# Replacements in a nanobody modelled against Alteromonas thioredoxin

The target was thioredoxin from an unclassified Alteromonas.

Target sequence: MNLVPDDSHAGTTIAEPELVLLYFTAQWCAPCKQLGPSMSMLTEAYKAKVRVVKIDADEKFEMMRELGLRAIPALVLMHSDKRLDERIGLQSYNDLTQWLDSHIQLLKK

Starting nanobody (VHH), numbered sequentially along the chain: QVQLVESGGGLVQVGGSLRLSCVVSGSSTDLGLIGWYRQAPGKRREMVADILMTSRKYYAGSVKGRFTISRDNAKKTSYLQMNNVKPEDTGVYYCRLDGFDDYWGQGTQVTVSS

Backbone model:
């Protein structure tokens, strides 16, 4: 009997999500505050398809520098380690859903 | 109900190594970004390293090349491998889970002796 060890199943609980949305914001940022409710709705609506990670820009200068981000609010869409797209500034909820849906459709293959 | 518990701190000689662990328990709905921070007495807390769920890593300049952050998603644990430690690395090390709510661990003391 050529058995593959089942430890891979026990240790492989979750594949990484295909899409991660980095949401850079700060308390001093008025357009970020305006975007907040839309981002809360977006996070809940897309929780099965996109992992939204809210990031305090005041605490993450090195990350923002590495990503080349010079303004907030900023949304960076990642697939694995690769940046697929980004949006800077205030966005409407409808624009955000259309934006995410277009990328999700492209990955269905 | 989310809790973060750091361990692995202690006394280490200059040039030595130490490995810190941070175990996350409770709700796991927002484990996208885990980070390590440190605070020396009389100084403000500073970022040390961050790791995304995609395994992308970010480091403060003062630790780059000496420290390595990693994570084990199955164990909900982040590790900070501290190599070639210096007196300036002395402080309390905290892990943080970033998200819509911030969660911090209690901290673990690292003391670098000469």
């Amino acid at each position: 009997m050529n058995l593959v060890p089942d430890d891979s199943h026990a240790g492989t609980t979750i594949a990484e999500p295909e899409l991660v949305l980095l949401y850079f914001t700060a308390q001093w940022c008025a357009p970020c505050k305006q975007l907040g409710p839309s981002m809360s709705m977006l996070t809940e609506a897309y929780k099965a398809k996109v992992r939204v990670v809210k990031i305090d820009a005041d605490e993450k200068f090195e990350m923002m520098r590495e990503l080349g981000l010079r303004a907030i609010p900023a949304l960076v869409l990642m697939h694995s380690d690769k940046r697929l797209d980004e949006r800077i500034g205030l966005q409407s909820y409808n624009d955000l859903t259309q934006w995410l849906d277009s990328h999700i459709q492209l990955l269905k293959k | 109900q989310v809790q973060l518990v750091e361990s692995g701190g202690g006394l280490v000689q200059v040039g030595g190594s130490l490995r810190l662990s941070c175990v996350v328990s409770g709700s796991s709905t927002d484990l996208g970004l885990i980070g390590w921070y440190r605070q020396a007495p009389g100084k403000r807390r500073e970022m040390v390293a961050d790791i995304l769920m995609t395994s992308r890593k970010y480091y403060a300049g003062s630790v780059k090349g000496r420290f390595t952050i990693s994570r084990d998603n199955a164990k909900k644990t982040s590790y900070l491998q501290m190599n070639n430690v210096k007196p300036e690395d002395t402080g309390v090390y905290y892990c943080r889970l970033d998200g819509f709510d911030d969660y911090w661990g209690q901290g673990t003391q690292v003391t670098v002796s000469s």

Every structure, gain, loss and neutral effect described here was computed rather than measured.

## L33K + R96W

Binder Leu33, in CDR1, rested against target Val53, Ile55 and Met63, while Arg96, in CDR3, formed a salt bridge with target Glu59. Predicted affinity after L33K + R96W stood far below that of the starting design. No reliable binding mode emerged. Putting a charge on a hydrophobic patch and removing an ion pair were both plausible causes.

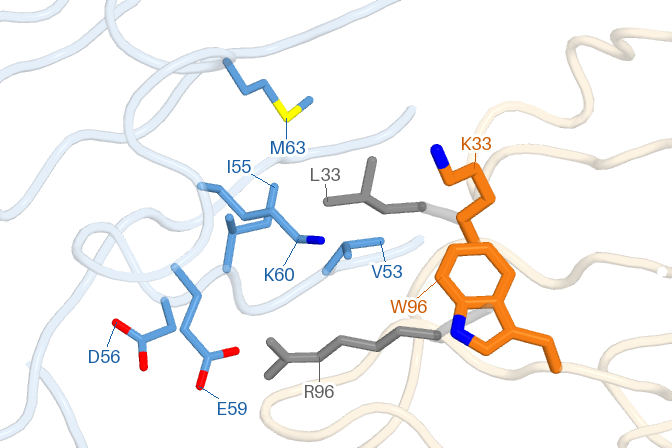
L33K + R96W near target Val53, Ile55, Glu59 and Met63, with old side chains gray, new ones orange and target residues blue. Here and below, any dashes link polar atoms that lie close in one sampled model; the text follows the consensus of the predictions, so the two can differ.

## G32R + L33H + F100L

Binder Gly32 grazed target Arg51 and Val53, Leu33 occupied its hydrophobic patch, and Phe100 lay against target Thr43, Val52 and Lys54. Modelling these replacements suggested much poorer binding. The complex could not be placed with confidence, perhaps because the nonpolar contacts of Leu33 and Phe100 were disturbed at once.

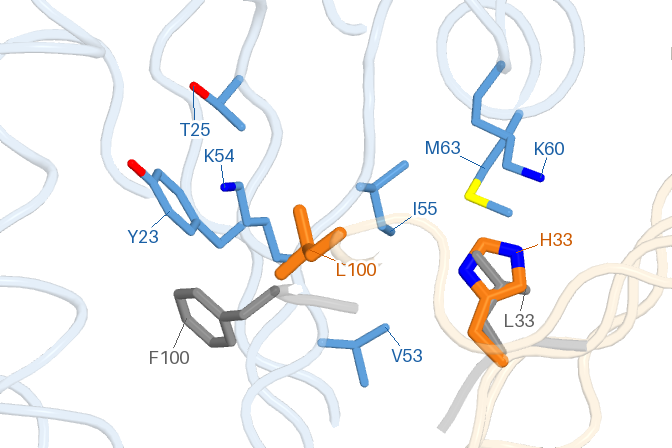
L33H and F100L laid onto the earlier design's pose, near target Tyr23, Val53, Lys54, Ile55 and Met63.

## R96L

Binder Arg96 paired with target Glu59 but also sat near the like charge of target Lys60. In simulations of the complex, R96L was predicted to bind far less favorably than the starting design, and its position was uncertain. Leucine could not pair with a carboxylate, so the salt bridge apparently mattered more than any repulsion relieved.

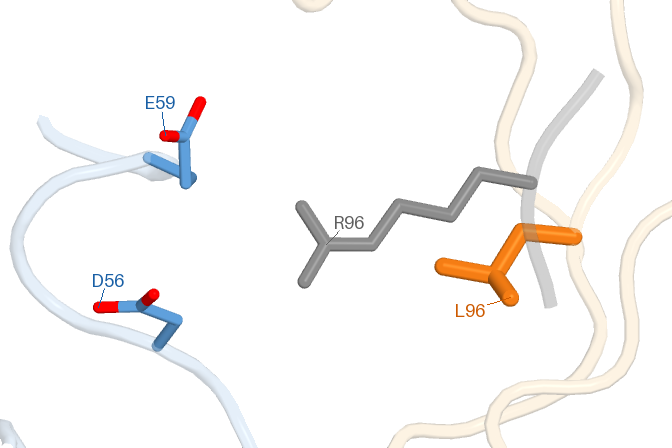
R96L beside target Asp56 and Glu59.

## L31N

Binder Leu31, in CDR1, only brushed target Arg51. L31N was predicted to leave the binder about equally potent. Asn31 made no persistent contact, suggesting that this side chain contributed little, and the starting sequence remained the working design.

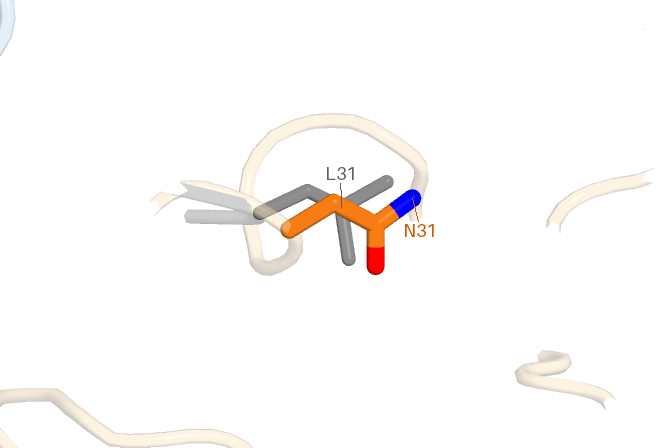
L31N, with no target residue close enough to be drawn.

## D98T

Binder Asp98, in CDR3, formed a salt bridge with target Lys60, as did binder Asp50. The D98T variant was computed to bind far more strongly and became the working design.

Thr98 itself only skimmed target Val53 and Lys54, but the whole nanobody shifted. Binder Thr29 and Asp30 gained contacts with target Arg51, and binder Tyr58 hydrogen-bonded to target Glu66, which lost its salt bridge to binder Lys64. In the new pose, binder Phe100 covered more surface and formed a main-chain hydrogen bond with target Val52. Releasing one tether to Lys60 may have let the loops settle into a better fit.

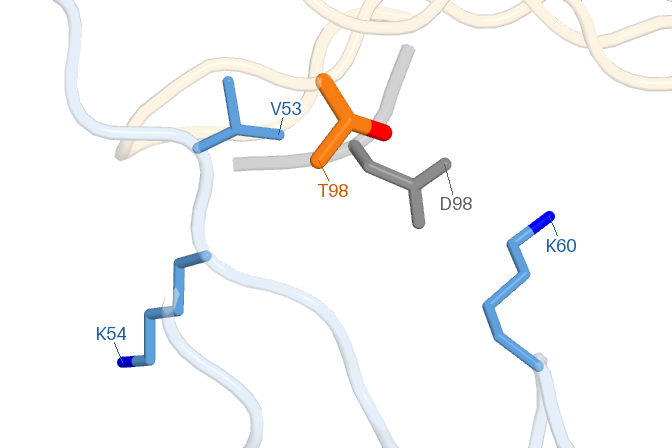
D98T near target Val53, Lys54 and Lys60.

## D30S + G32P + F100W

Binder Asp30 formed a salt bridge with target Arg51, and Gly32 lay lightly against target Arg51 and Val53. Binder Phe100 sat between a target helix (Met39, Ser40, Thr43) and strand residues (Tyr23, Val52, Lys54). Predicted affinity after these replacements stood about level with the working design, which was retained.

Ser30 hydrogen-bonded to target Glu16 and Arg51, Pro32 leaned on Arg51 and Val53, and Trp100 filled the same site. However, the main-chain bond to target Val52 disappeared, along with hydrogen bonds from binder Thr29, Thr54 and Tyr58. Gains and losses probably cancelled.

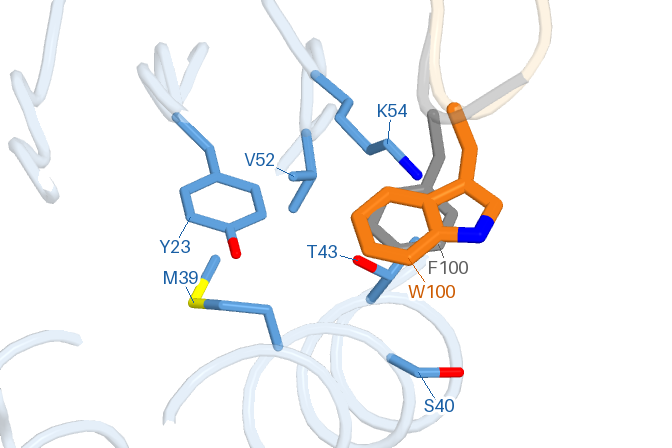
F100W among target Tyr23, Met39, Ser40, Thr43, Val52 and Lys54.

## L33E + Y58F + F100W

Binder Leu33 now touched target Met63, Tyr58 lay on Met63 and hydrogen-bonded to target Glu66, and Phe100 held its site beside the helix. The calculations predicted much poorer binding for this variant, with no dependable pose. Since tryptophan had just been accommodated, suspicion fell on the carboxylate at 33 or the missing hydroxyl at 58.

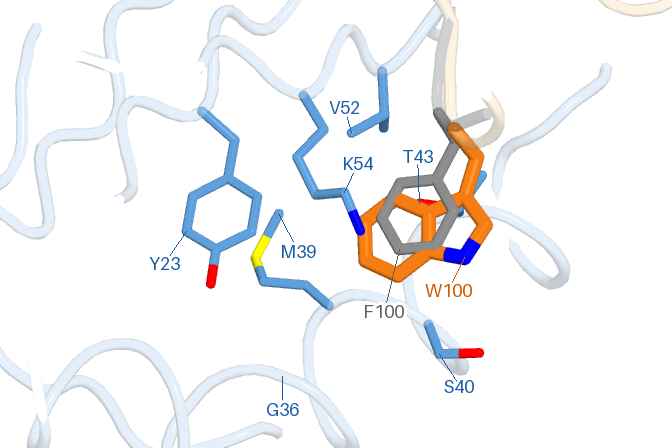
F100W near target Tyr23, Met39, Thr43, Val52 and Lys54.

## G32P

Binder Gly32 made only glancing contact with target Arg51 and Val53. In simulations, G32P was predicted to bind about as favorably as the working design, and it was not kept. Pro32 met Arg51 and binder Leu33 reached Val53, but binder Thr29, Thr54 and Tyr58 again lost hydrogen bonds, which seemed an even trade.

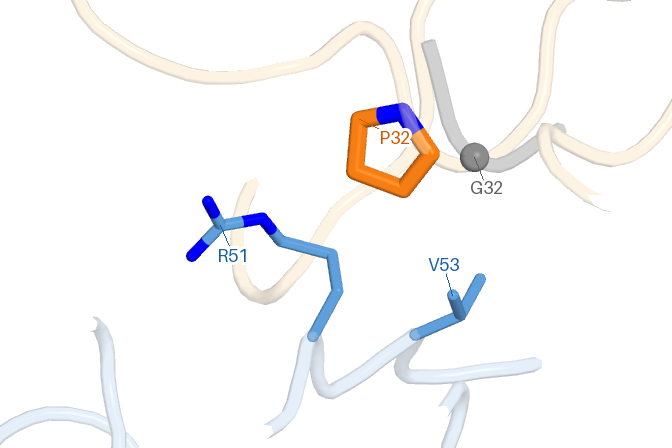
G32P beside target Arg51 and Val53.

## T54S + F100W

Binder Thr54, in CDR2, touched target Ser80 and hydrogen-bonded to Asp81 in the same loop, while binder Phe100 lay between helix and strands. T54S + F100W was predicted to make the binder more potent, and it became the working design.

Ser54 bonded to target Asp81 through both backbone and side chain. Trp100 kept all of phenylalanine's partners, this time including the main-chain bond to target Val52, and binder Thr98 settled onto target Val53. The larger ring may have filled its site better, though neither replacement was tested alone.

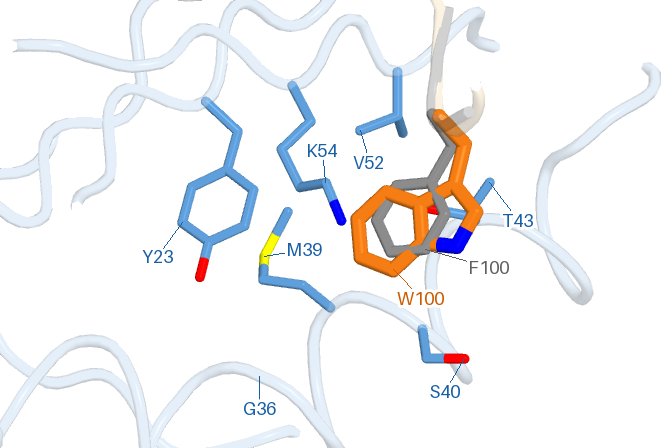
F100W against target Tyr23, Met39, Ser40, Thr43, Val52 and Lys54.

## S54T + R96N + W100R

Binder Ser54 bonded to target Asp81, Arg96 paired with target Glu59, and Trp100 occupied the aromatic site. This variant was computed to bind far more weakly, and no convincing complex formed. Losing Arg96 could have been enough, as with R96L, and a charged arginine was probably a poor substitute for the indole ring.

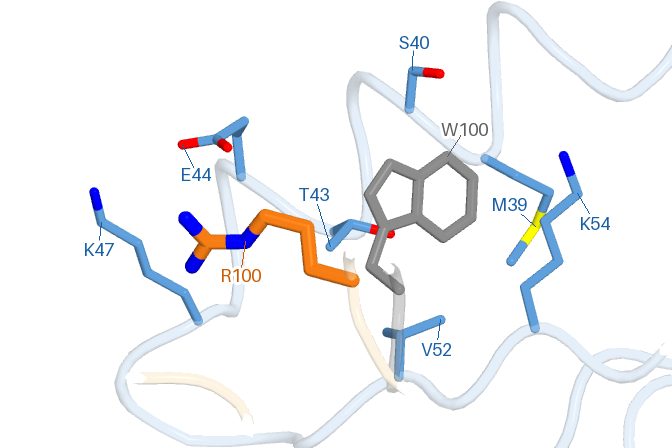
W100R near target Met39, Thr43, Glu44, Lys47, Val52 and Lys54.

## G99N

Binder Gly99 formed a main-chain hydrogen bond with target Lys54. Predicted affinity after G99N stood roughly level with the working design, which was unchanged. Asn99 preserved the bond, as one might expect of a backbone contact. A salt bridge appeared between binder Arg56 and target Glu66 without evident benefit.

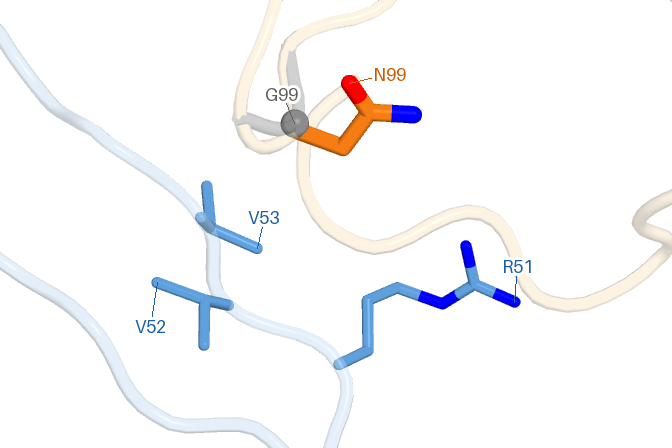
G99N beside target Arg51, Val52 and Val53.

## S55R + G99N

Binder Ser55 hydrogen-bonded to target Asp81 through backbone and side chain, and Gly99 bonded to the backbone of target Lys54. Modelling the pair suggested much poorer binding.

Asn99 kept its bond, but Arg55 found no steady partner. The pose shifted, pulling binder Leu52 off target Met63 and binder Met53 off target Met78 and Ser80. Because G99N alone had been neutral, S55R was the likely cause. Despite its complementary charge, arginine was probably too long to replace serine's short-range bonds.

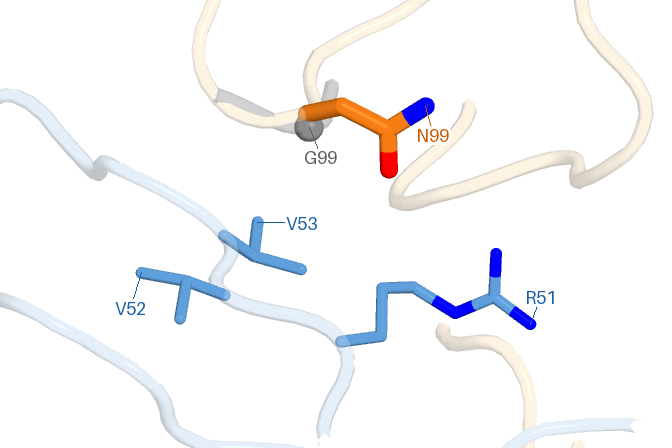
G99N near target Arg51, Val52 and Val53.

## D30S + S54E + Y59R

Binder Asp30 touched target Arg51, Ser54 bonded to target Asp81, and Tyr59 had no regular partner. In simulations, this variant was predicted to bind more favorably, and it became the working design.

Ser30 made no lasting contact, and Arg59 just reached target Glu62. Glu54 lay along target Ser80 and Asp81, keeping the backbone bond. Elsewhere, binder Arg56 paired with target Glu66, and the backbone of binder Thr98 bonded to target Arg51. The gain could not be assigned to one replacement, and the Arg56 bridge had already appeared in a neutral variant.

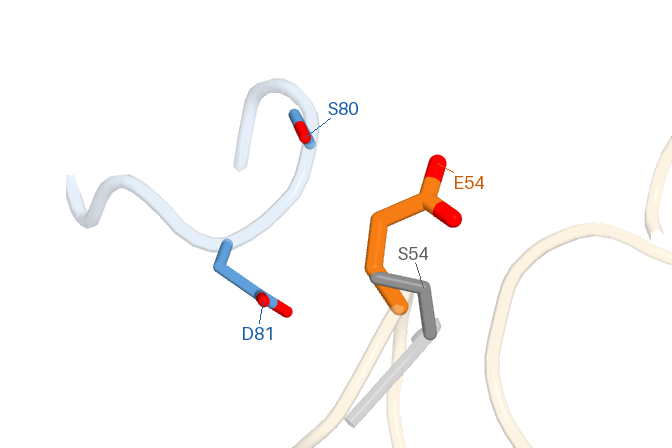
S54E beside target Ser80 and Asp81.

## L33D

Binder Leu33 nestled against target Ile55 and Met63. L33D was predicted to leave the binder far less potent. Asp33 formed a salt bridge with target Lys60, while binder Tyr37 switched its hydrogen bond from Lys60 to target Glu59. The new ion pair apparently could not repay the lost hydrophobic contact and the cost of desolvating a carboxylate.

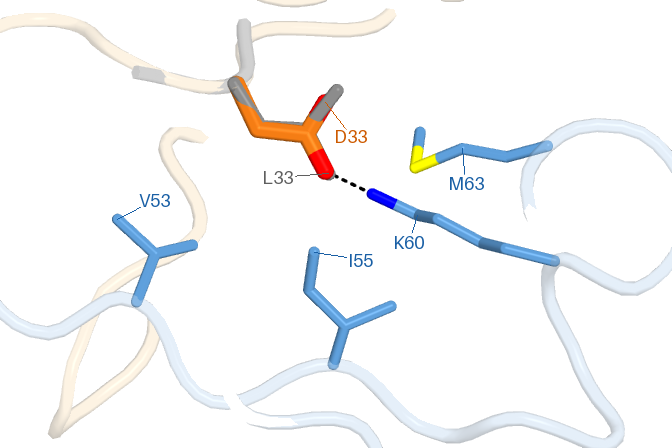
L33D near target Val53, Ile55, Lys60 and Met63.

## D50N + Y58D

Binder Asp50 paired with target Lys60, and Tyr58 lay along the target helix at Glu62, Met63 and Glu66. This variant was computed to bind far more weakly.

Asn50 touched target Phe61 instead. Asp58 bonded to the backbone of target Glu62 but sat near its negative charge, and binder Arg56 lost its bridge to target Glu66. The lost salt bridges and an acid facing an acidic helix probably explained the result, though the replacements were not separated.

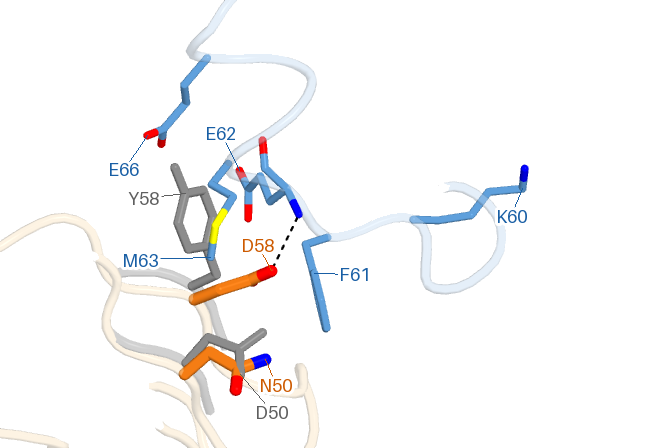
D50N + Y58D near target Lys60, Phe61, Glu62, Met63 and Glu66.

## L33F + L52S + R59N

Binder Leu33 touched target Ile55 and Met63, Leu52 touched target Leu22 and Met63, and Arg59 grazed target Glu62. The calculations predicted much poorer binding after these replacements.

Phe33 reached target Leu22, Val53 and Met63, and Asn59 stayed peripheral. Ser52 left the hydrophobic patch, and binder Met53 lost target Met78 and Ser80. Either the smaller, polar serine or the bulkier phenylalanine could have unsettled the packing.

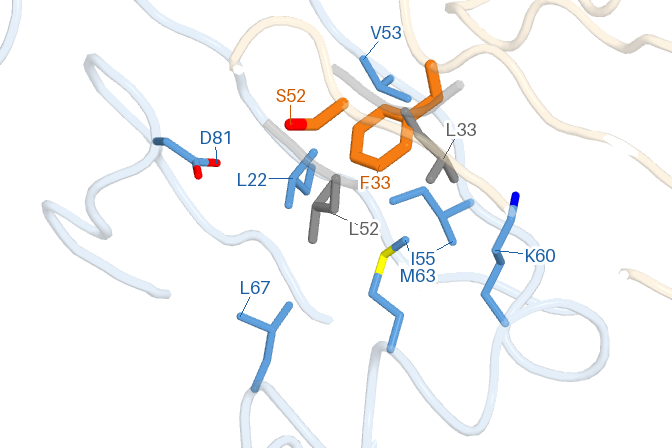
L33F and L52S near target Leu22, Val53, Ile55, Met63 and Asp81.

## M53G + D101G

Binder Met53 spanned target Val20, Met78, Ser80 and Asp81, whereas Asp101 had no stable contact. In simulations, M53G + D101G was predicted to bind less favorably than the working design. Gly53 scarcely reached Asp81, Gly101 remained uninvolved, and binder Thr29, Glu54 and Thr98 each lost a contact. Removing methionine's packing was the simplest explanation, although either glycine could have loosened its loop.

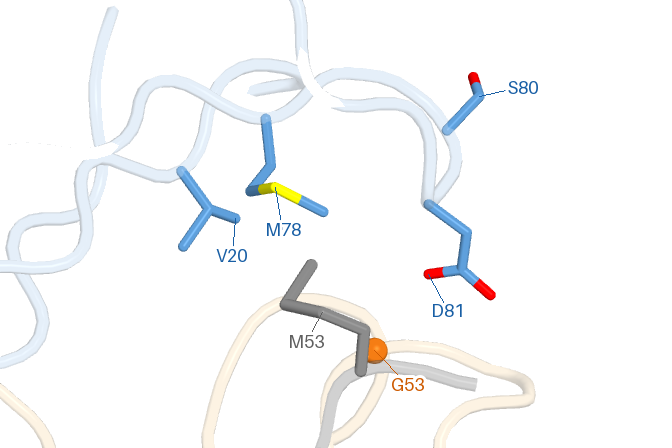
M53G near target Val20, Met78, Ser80 and Asp81.

## T29S + L31N + S55T

Binder Thr29 rested on target Glu16, the backbone of Leu31 bonded to target Arg51, and Ser55 bonded to target Asp81. These replacements were predicted to leave potency about the same, and they were not kept. Ser29 and Asn31 both made backbone bonds to Arg51, and Asn31 also touched target Val20. Thr55 preserved the Asp81 bonds, consistent with a preference for a short hydroxyl side chain.

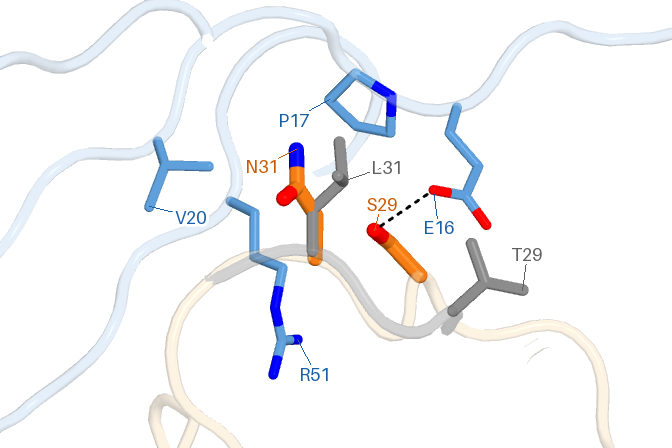
L31N and T29S near target Glu16, Pro17, Val20 and Arg51.

## The final design

The best design overall came from the D30S + S54E + Y59R variant. Relative to the start it carried D30S + T54E + Y59R + D98T + F100W, and it was predicted to bind far better, with a confidently modelled interface.

Final sequence: QVQLVESGGGLVQVGGSLRLSCVVSGSSTSLGLIGWYRQAPGKRREMVADILMESRKYRAGSVKGRFTISRDNAKKTSYLQMNNVKPEDTGVYYCRLTGWDDYWGQGTQVTVSS

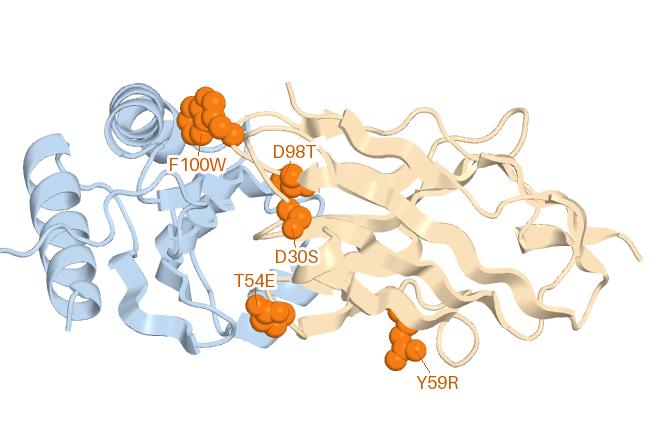
The whole final complex, with the target pale blue, the binder pale orange and side chains that differ from the start as orange spheres.

## What this target wants from a binder

The predictions favored a hydrophobic center, with binder Leu33 and Leu52 covering target Leu22, Ile55 and Met63, and binder Met53 reaching target Val20 and Met78. They also favored a large aromatic at binder position 100, between the target's Met39 helix and its strands, with CDR3 main-chain bonds to target Val52 and Lys54. At binder position 98, neutral threonine was strongly preferred to aspartate.

Around that center, the favored models paired binder Arg96 with target Glu59 and binder Asp50 with target Lys60. They laid binder Tyr58 along the acidic helix and placed serine or threonine at binder position 55 against target Asp81. Binder positions 29 to 32, 54 and 99 accepted some variation.

The predictions argued against charge at binder position 33, giving up Arg96 and a long basic residue at 55. Less certainly, because these came only in combinations, they disfavored shrinking 52 or 53, an acid at 58 and a nonaromatic residue at 100. Extra salt bridges did not reliably improve predicted binding, especially when they came at the expense of packing.